# Fitting a helical minibinder to the 3-isopropylmalate dehydratase small subunit

This site on the small subunit of 3-isopropylmalate dehydratase posed a problem of mixed chemistry. Aromatic and aliphatic side chains lay beside arginines and carboxylates, so a binder had to cover nonpolar surface while leaving charged groups with partners or access to water. All structures and binding outcomes described here came from computation, and none was measured.

Target sequence: MGKIFRFGDDVNTDEIIPGRYNVTTDPKALAEHCFFEVRPDFSKTVKTGDFIVAGENFGCGSSREHAPIAIKASGVKAVIAKSFARIFYRNCINIGLPIMISDELYDLVQDGEEIEVNLKEGRINILKTGKDIRSQGFPEFILKIIDAGGIVNFLKNHDIGELEDGI

Starting binder, 76 residues: SERERRANYALIHDVPRDVIKLLGDDQSLAALRRRLRFYEAVLRQLPDSPENRELRAEFQRKARETRAKIAALEGQ

The binder's first helix ran from target Glu56 and Asp103, past Arg86 and Arg90, to Ile151 and Leu155. Its second helix met target Phe141, Ile160 and Leu163. Every change was made in the binder, and each design was built from and compared with the best design so far.

## The first helix

Asn8 to Met, Tyr9 to Trp, Leu11 to Gly and Asp14 to Glu together made predicted binding far stronger. Asn8 had hydrogen-bonded to target Tyr89; Met8 lost that bond but added contact with target Phe138 and Pro139. Trp9 also reached Pro139, whereas Tyr9 had lacked a steady partner. Gly11 gave up leucine's packing, and Glu14 lost the salt bridge to target Arg86, while binder Ile12 gained target Tyr89 and Ile142.

Better nonpolar coverage may have outweighed the losses, although no single change could be credited. All four were carried forward.

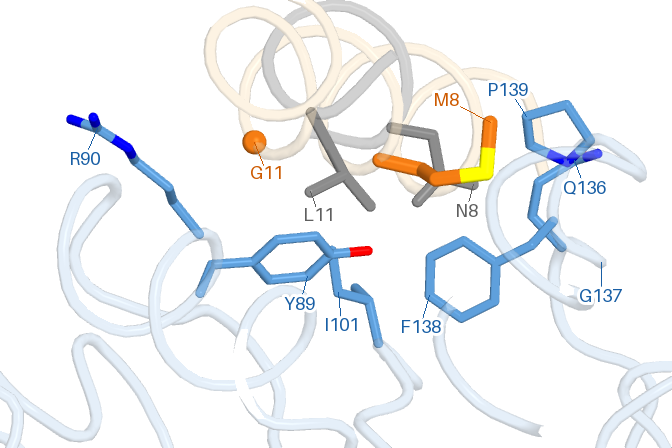
Asn8 to Met and Leu11 to Gly near target Tyr89, Phe138 and Pro139, with old side chains gray, new ones orange and target residues blue. Only one of the repeated predictions is pictured each time, with dashes for its possible hydrogen bonds; a bond that most other predictions lack is treated as absent in the text.

With Glu4 to Arg and Gly11 to Leu, predicted binding was weaker. Arg4 replaced a like-charge approach to target Asp103 with salt bridges to Asp103 and Glu56, and Leu11 lay against target Arg86 and Tyr89. These apparent gains did not explain the result, though the second helix lost contacts with target Leu163 and Glu164.

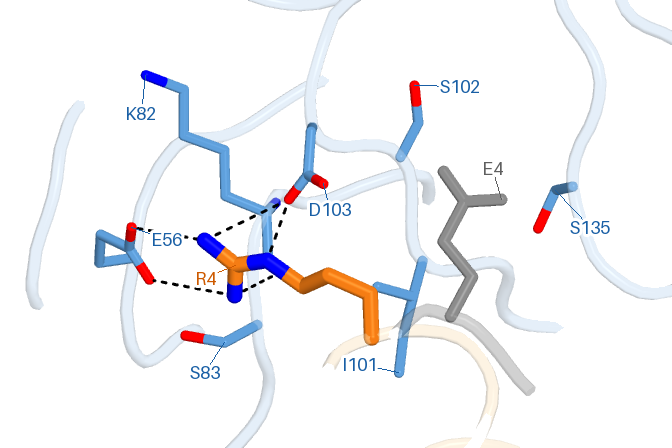
Glu4 to Arg near target Glu56, Lys82 and Asp103.

Val15 to Asn was far inferior by the score. Valine had nestled against target Ile93 and Ile142, and the variant could not be placed reliably. An amide there would probably shed water without finding hydrogen-bond partners in return.

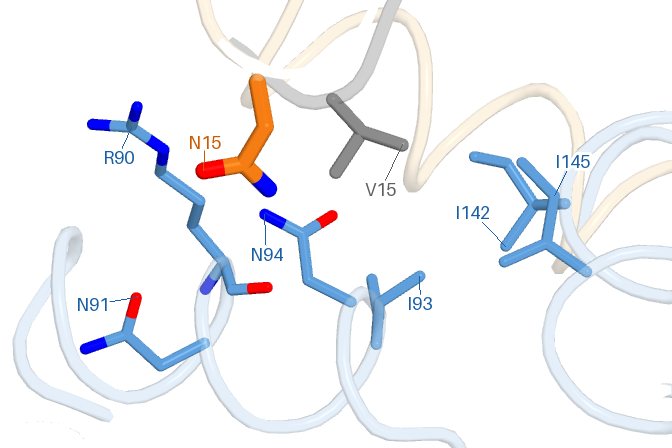
Val15 to Asn, laid onto the earlier design's pose, near target Ile93 and Ile142.

## Where both helices meet the target

Gln45 to Arg made predicted binding far weaker. Glutamine had hydrogen-bonded to the backbone of target Glu140, Phe141 and Leu163; with arginine, the modelled arrangement was uncertain. A glutamine amide can both donate and accept hydrogen bonds, which the longer, donor-only arginine side chain presumably could not imitate.

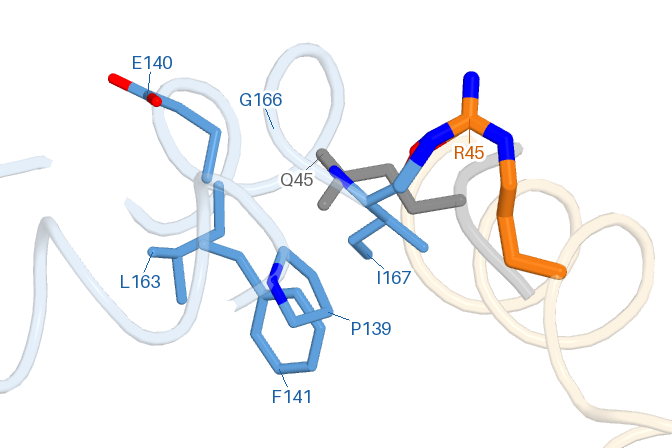
Gln45 to Arg near target Glu140, Phe141 and Leu163.

A design combining Ser1 to Val, Glu14 to Leu, Leu23 to Val and Ala41 to Thr was far inferior by the score. Ser1 had only grazed the target, but Glu14 had touched target Arg90, Leu23 had met Leu155 and Ile160, and Ala41 had met Leu163. No dependable complex emerged, so the cause remained unresolved.

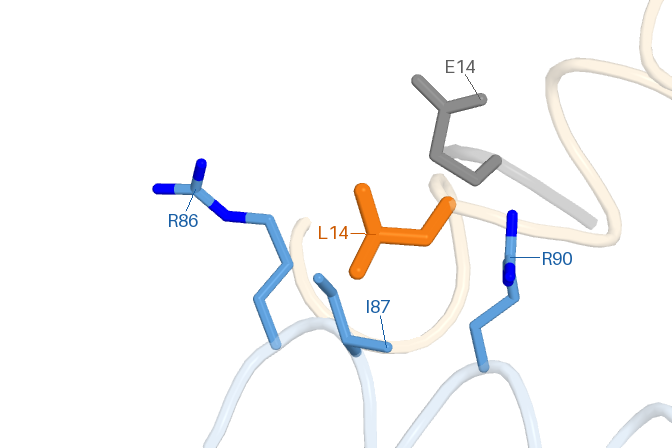
Glu14 to Leu near target Arg86, Ile87 and Arg90.

## The middle of the first helix

Pro16 to Ala made predicted binding far stronger. Both residues touched target Phe141, but binder Ile12 now exchanged target Tyr89 for Phe138 and Phe141. Proline lacks the backbone NH needed for helical hydrogen bonding, so alanine plausibly allowed a more regular helix that seated its neighbours better. Ala16 was kept.

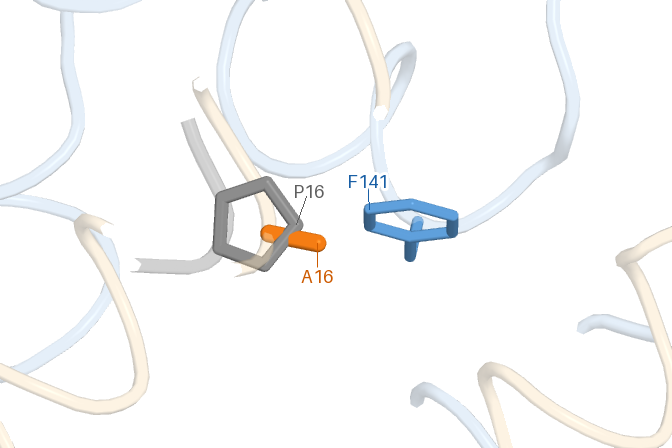
Pro16 to Ala beside target Phe141.

After Asp18 to Tyr, predicted binding was weaker. Aspartate had formed a salt bridge with target Arg90 and a hydrogen bond with Asn94. The tyrosine rested against both and against target Ile151, but this packing apparently could not repay the lost polar interactions.

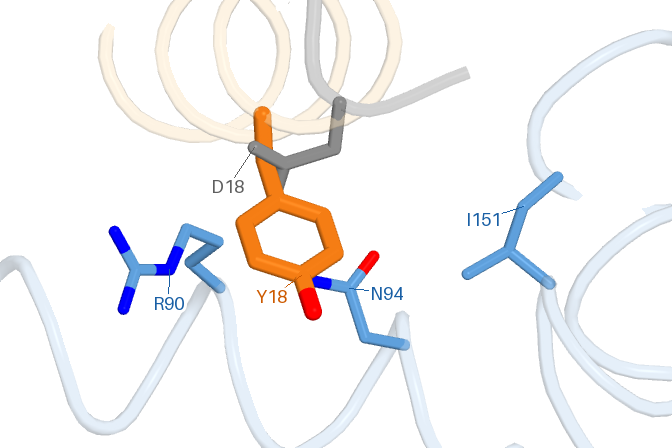
Asp18 to Tyr near target Arg90, Asn94 and Ile151.

Ala16 to Ile was inferior by the score. Isoleucine still touched target Phe141, but binder Phe38 lost that ring, and binder Arg3 lost its salt bridge to target Glu56. A bulky, beta-branched residue may have suited this helical position less well than alanine.

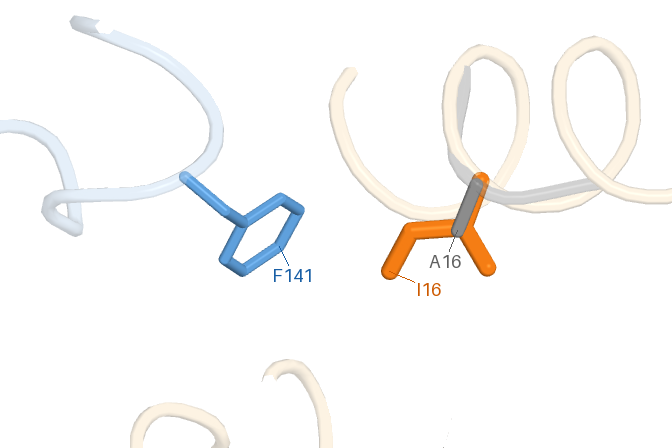
Ala16 to Ile beside target Phe141.

## The polar edges

Arg3 to Lys, Arg5 to Tyr, Leu23 to Ile and Gln45 to Ser together gave weaker predicted binding. Lys3 kept the salt bridge to target Glu56 but not to Asp103, while Tyr5 and Ile23 retained their predecessors' partners. Ser45 touched target Phe141 without glutamine's backbone hydrogen bonds. The shorter reach at positions 3 and 45 was a plausible cause, though neither change was isolated.

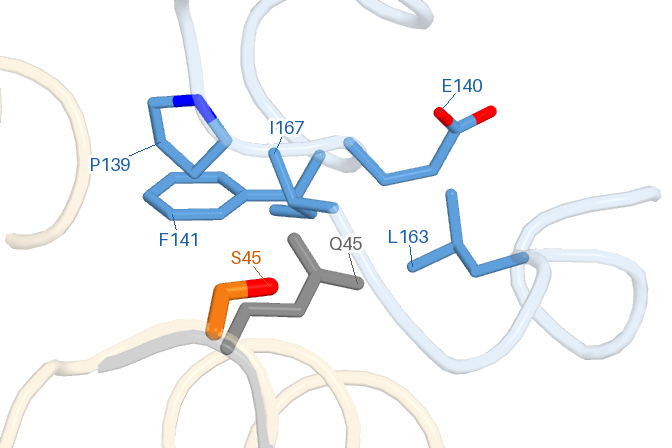
Gln45 to Ser near target Glu140 and Phe141.

Glu4 to Ser left predicted binding about the same. Serine removed the like-charge pairing with target Asp103 and hydrogen-bonded to it and to the backbone of target Lys82. However, glutamate's packing disappeared, as did the salt bridge from binder Arg3 to Asp103. Gains and losses may have cancelled, and Glu4 stayed.

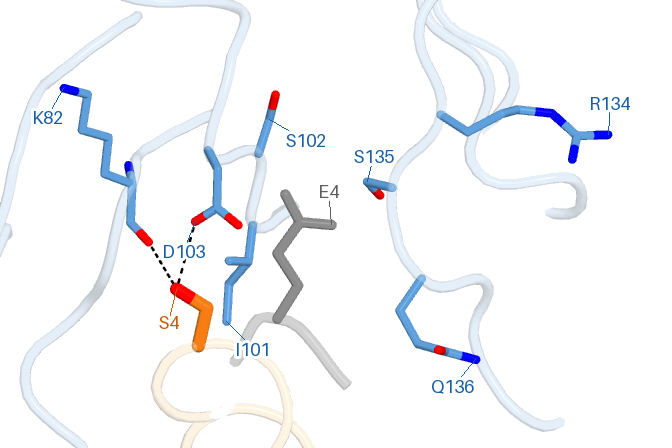
Glu4 to Ser near target Lys82, Ile101 and Asp103.

## The nonpolar centre and its border

Val15 to Met with Asp18 to Lys made predicted binding far weaker. Methionine kept valine's partners and added target Ile145, while Lys18 touched target Ile151 and lost the bonds to Arg90 and Asn94. A positive charge near that arginine was a likely liability, although crowding by methionine could not be excluded.

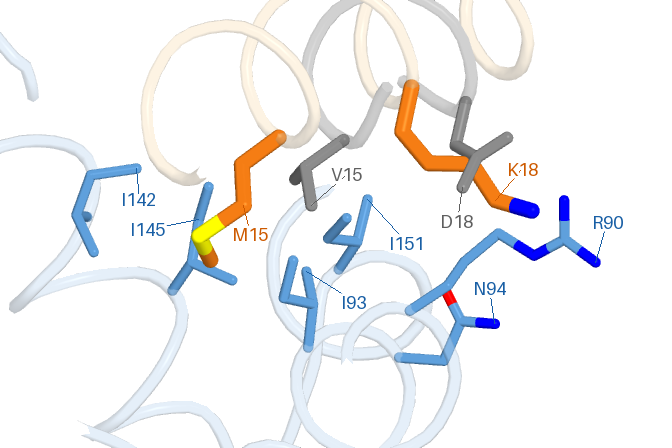
Val15 to Met and Asp18 to Lys near target Arg90, Ile93, Asn94 and Ile142.

The combination of Arg3 to Tyr, Val19 to Leu, Arg34 to Met and Phe38 to Tyr was far inferior by the score. Its placement on the target was unreliable. Previously, Arg3 had paired with target Glu56 and Asp103, Arg34 had hydrogen-bonded to the backbone of target Leu155, and Val19 and Phe38 had made nonpolar contacts. Removing the arginines may have cost polar anchoring.

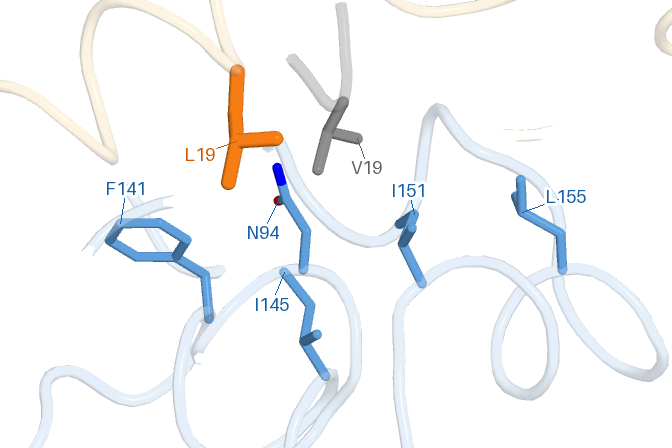
Val19 to Leu near target Ile145, Ile151 and Leu155.

## The flank of the second helix

Arg37 to Lys scored about level with the best design so far. Either side chain lay against target Gly161, suggesting that one long, positive residue could substitute for the other. Arg37 was retained.

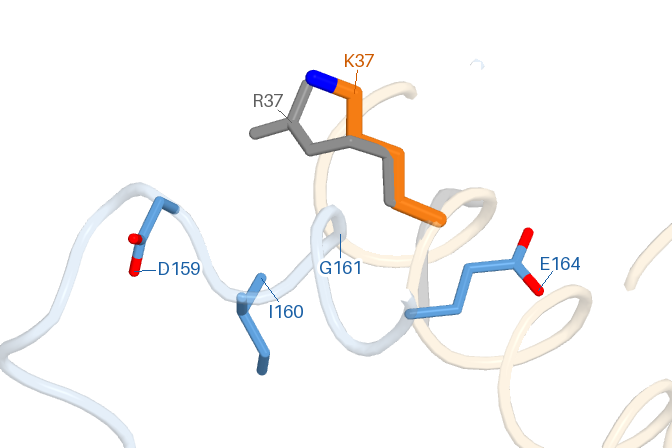
Arg37 to Lys near target Ile160, Gly161 and Glu164.

With Arg44 to His, predicted binding was essentially unchanged. Arginine had only brushed target Leu163, Glu164 and Ile167, and histidine found no consistent partner, so there was probably little to lose. The change was not kept.

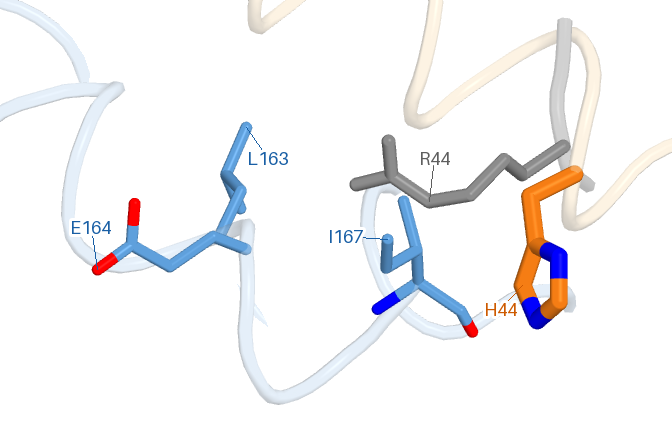
Arg44 to His near target Leu163, Glu164 and Ile167.

## Along the contact faces of the helices

Val19 to Leu alone left predicted binding about the same. Valine had touched target Ile151, and leucine also reached Phe141, Ile145, Phe154 and Leu155, so broader contact brought no evident benefit. This suggested that Leu19 alone had not caused the earlier setback in combination. Val19 stayed.

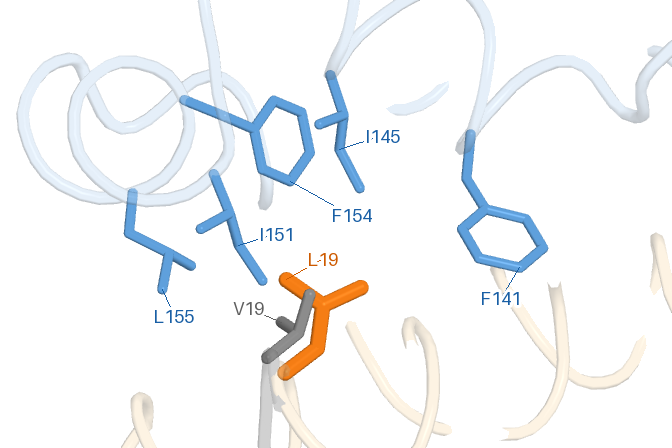
Val19 to Leu among target Phe141, Ile145, Ile151, Phe154 and Leu155.

Ala7 to Gly, Glu14 to Asp, Val19 to Thr and Phe38 to His were together comparable by the score. Position 7 remained marginal, Asp14 kept the salt bridge that Glu14 by then made with target Arg86, and Thr19 still met target Ile151. His38 lost phenylalanine's packing against target Phe141 and Leu163, a loss apparently tolerated or offset. None was carried forward.

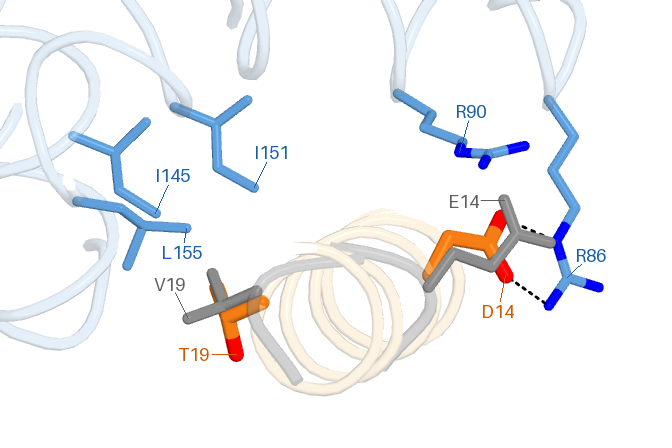
Val19 to Thr and Glu14 to Asp near target Arg86, Arg90 and Ile151.

Arg5 to Lys made no appreciable difference to predicted binding. Both residues leaned on target Gln136, a contact that either flexible chain could presumably supply. Arg5 remained.

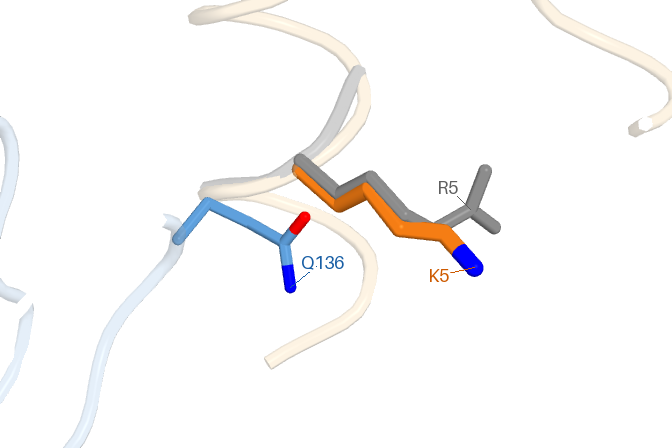
Arg5 to Lys beside target Gln136.

Glu14 to Asp with Ala41 to Ile gave stronger predicted binding. Asp14 preserved the contacts with target Arg86 and Arg90, while Ile41 extended alanine's contact with target Leu163 to Glu164. Binder Arg37 and Arg44 gained salt bridges to Glu164, and binder Gln45 hydrogen-bonded to target Asp165, although binder Arg34 lost its bond to the target backbone. The gains clustered around Ile41, hinting at a better-seated second helix, but that change was never tested alone. Both were kept.

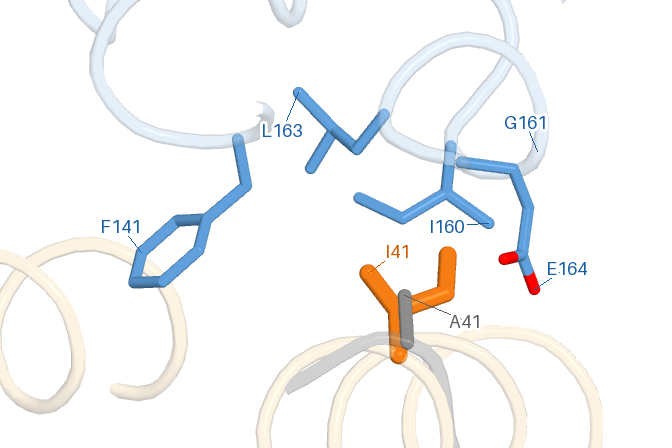
Ala41 to Ile near target Phe141, Leu163 and Glu164.

## The whole interface

That design was the best overall, with far stronger predicted binding than the start. It carried Asn8 to Met, Tyr9 to Trp, Leu11 to Gly, Pro16 to Ala and Ala41 to Ile, with position 14 back at Asp.

Final sequence: SERERRAMWAGIHDVARDVIKLLGDDQSLAALRRRLRFYEIVLRQLPDSPENRELRAEFQRKARETRAKIAALEGQ

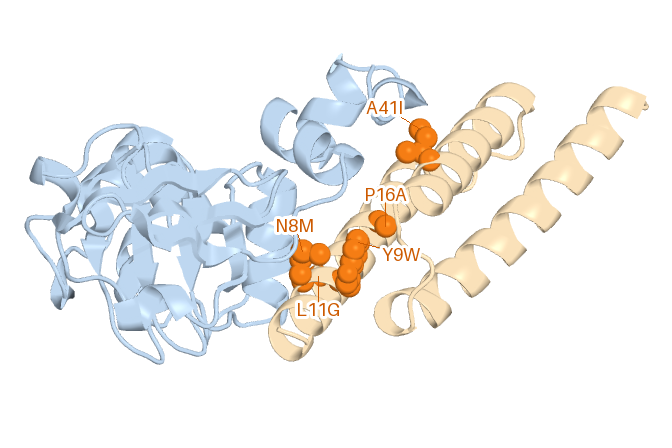
The final complex, with the target pale blue, the binder pale orange and side chains that differ from the start as orange spheres.

The predictions favored a nonpolar face on the binder's first helix: Met8, Trp9 and Ile12 over the target surface around Phe138 and Pro139, accompanied by Gly11, and Val15 against target Ile93 and Ile142. They preferred small, helix-forming Ala16 beside target Phe141, and acidic residues at 14 and 18 facing target Arg86 and Arg90. On the second helix, they favored Gln45 for hydrogen bonds to the target backbone and, less certainly, Ile41 against target Leu163.

Binder positions 4, 5, 19, 37 and 44 each tolerated a substitution. The choices to avoid, by these predictions, were a polar amide at 15, proline or isoleucine at 16, loss of the carboxylate at 18 and replacement of the glutamine at 45.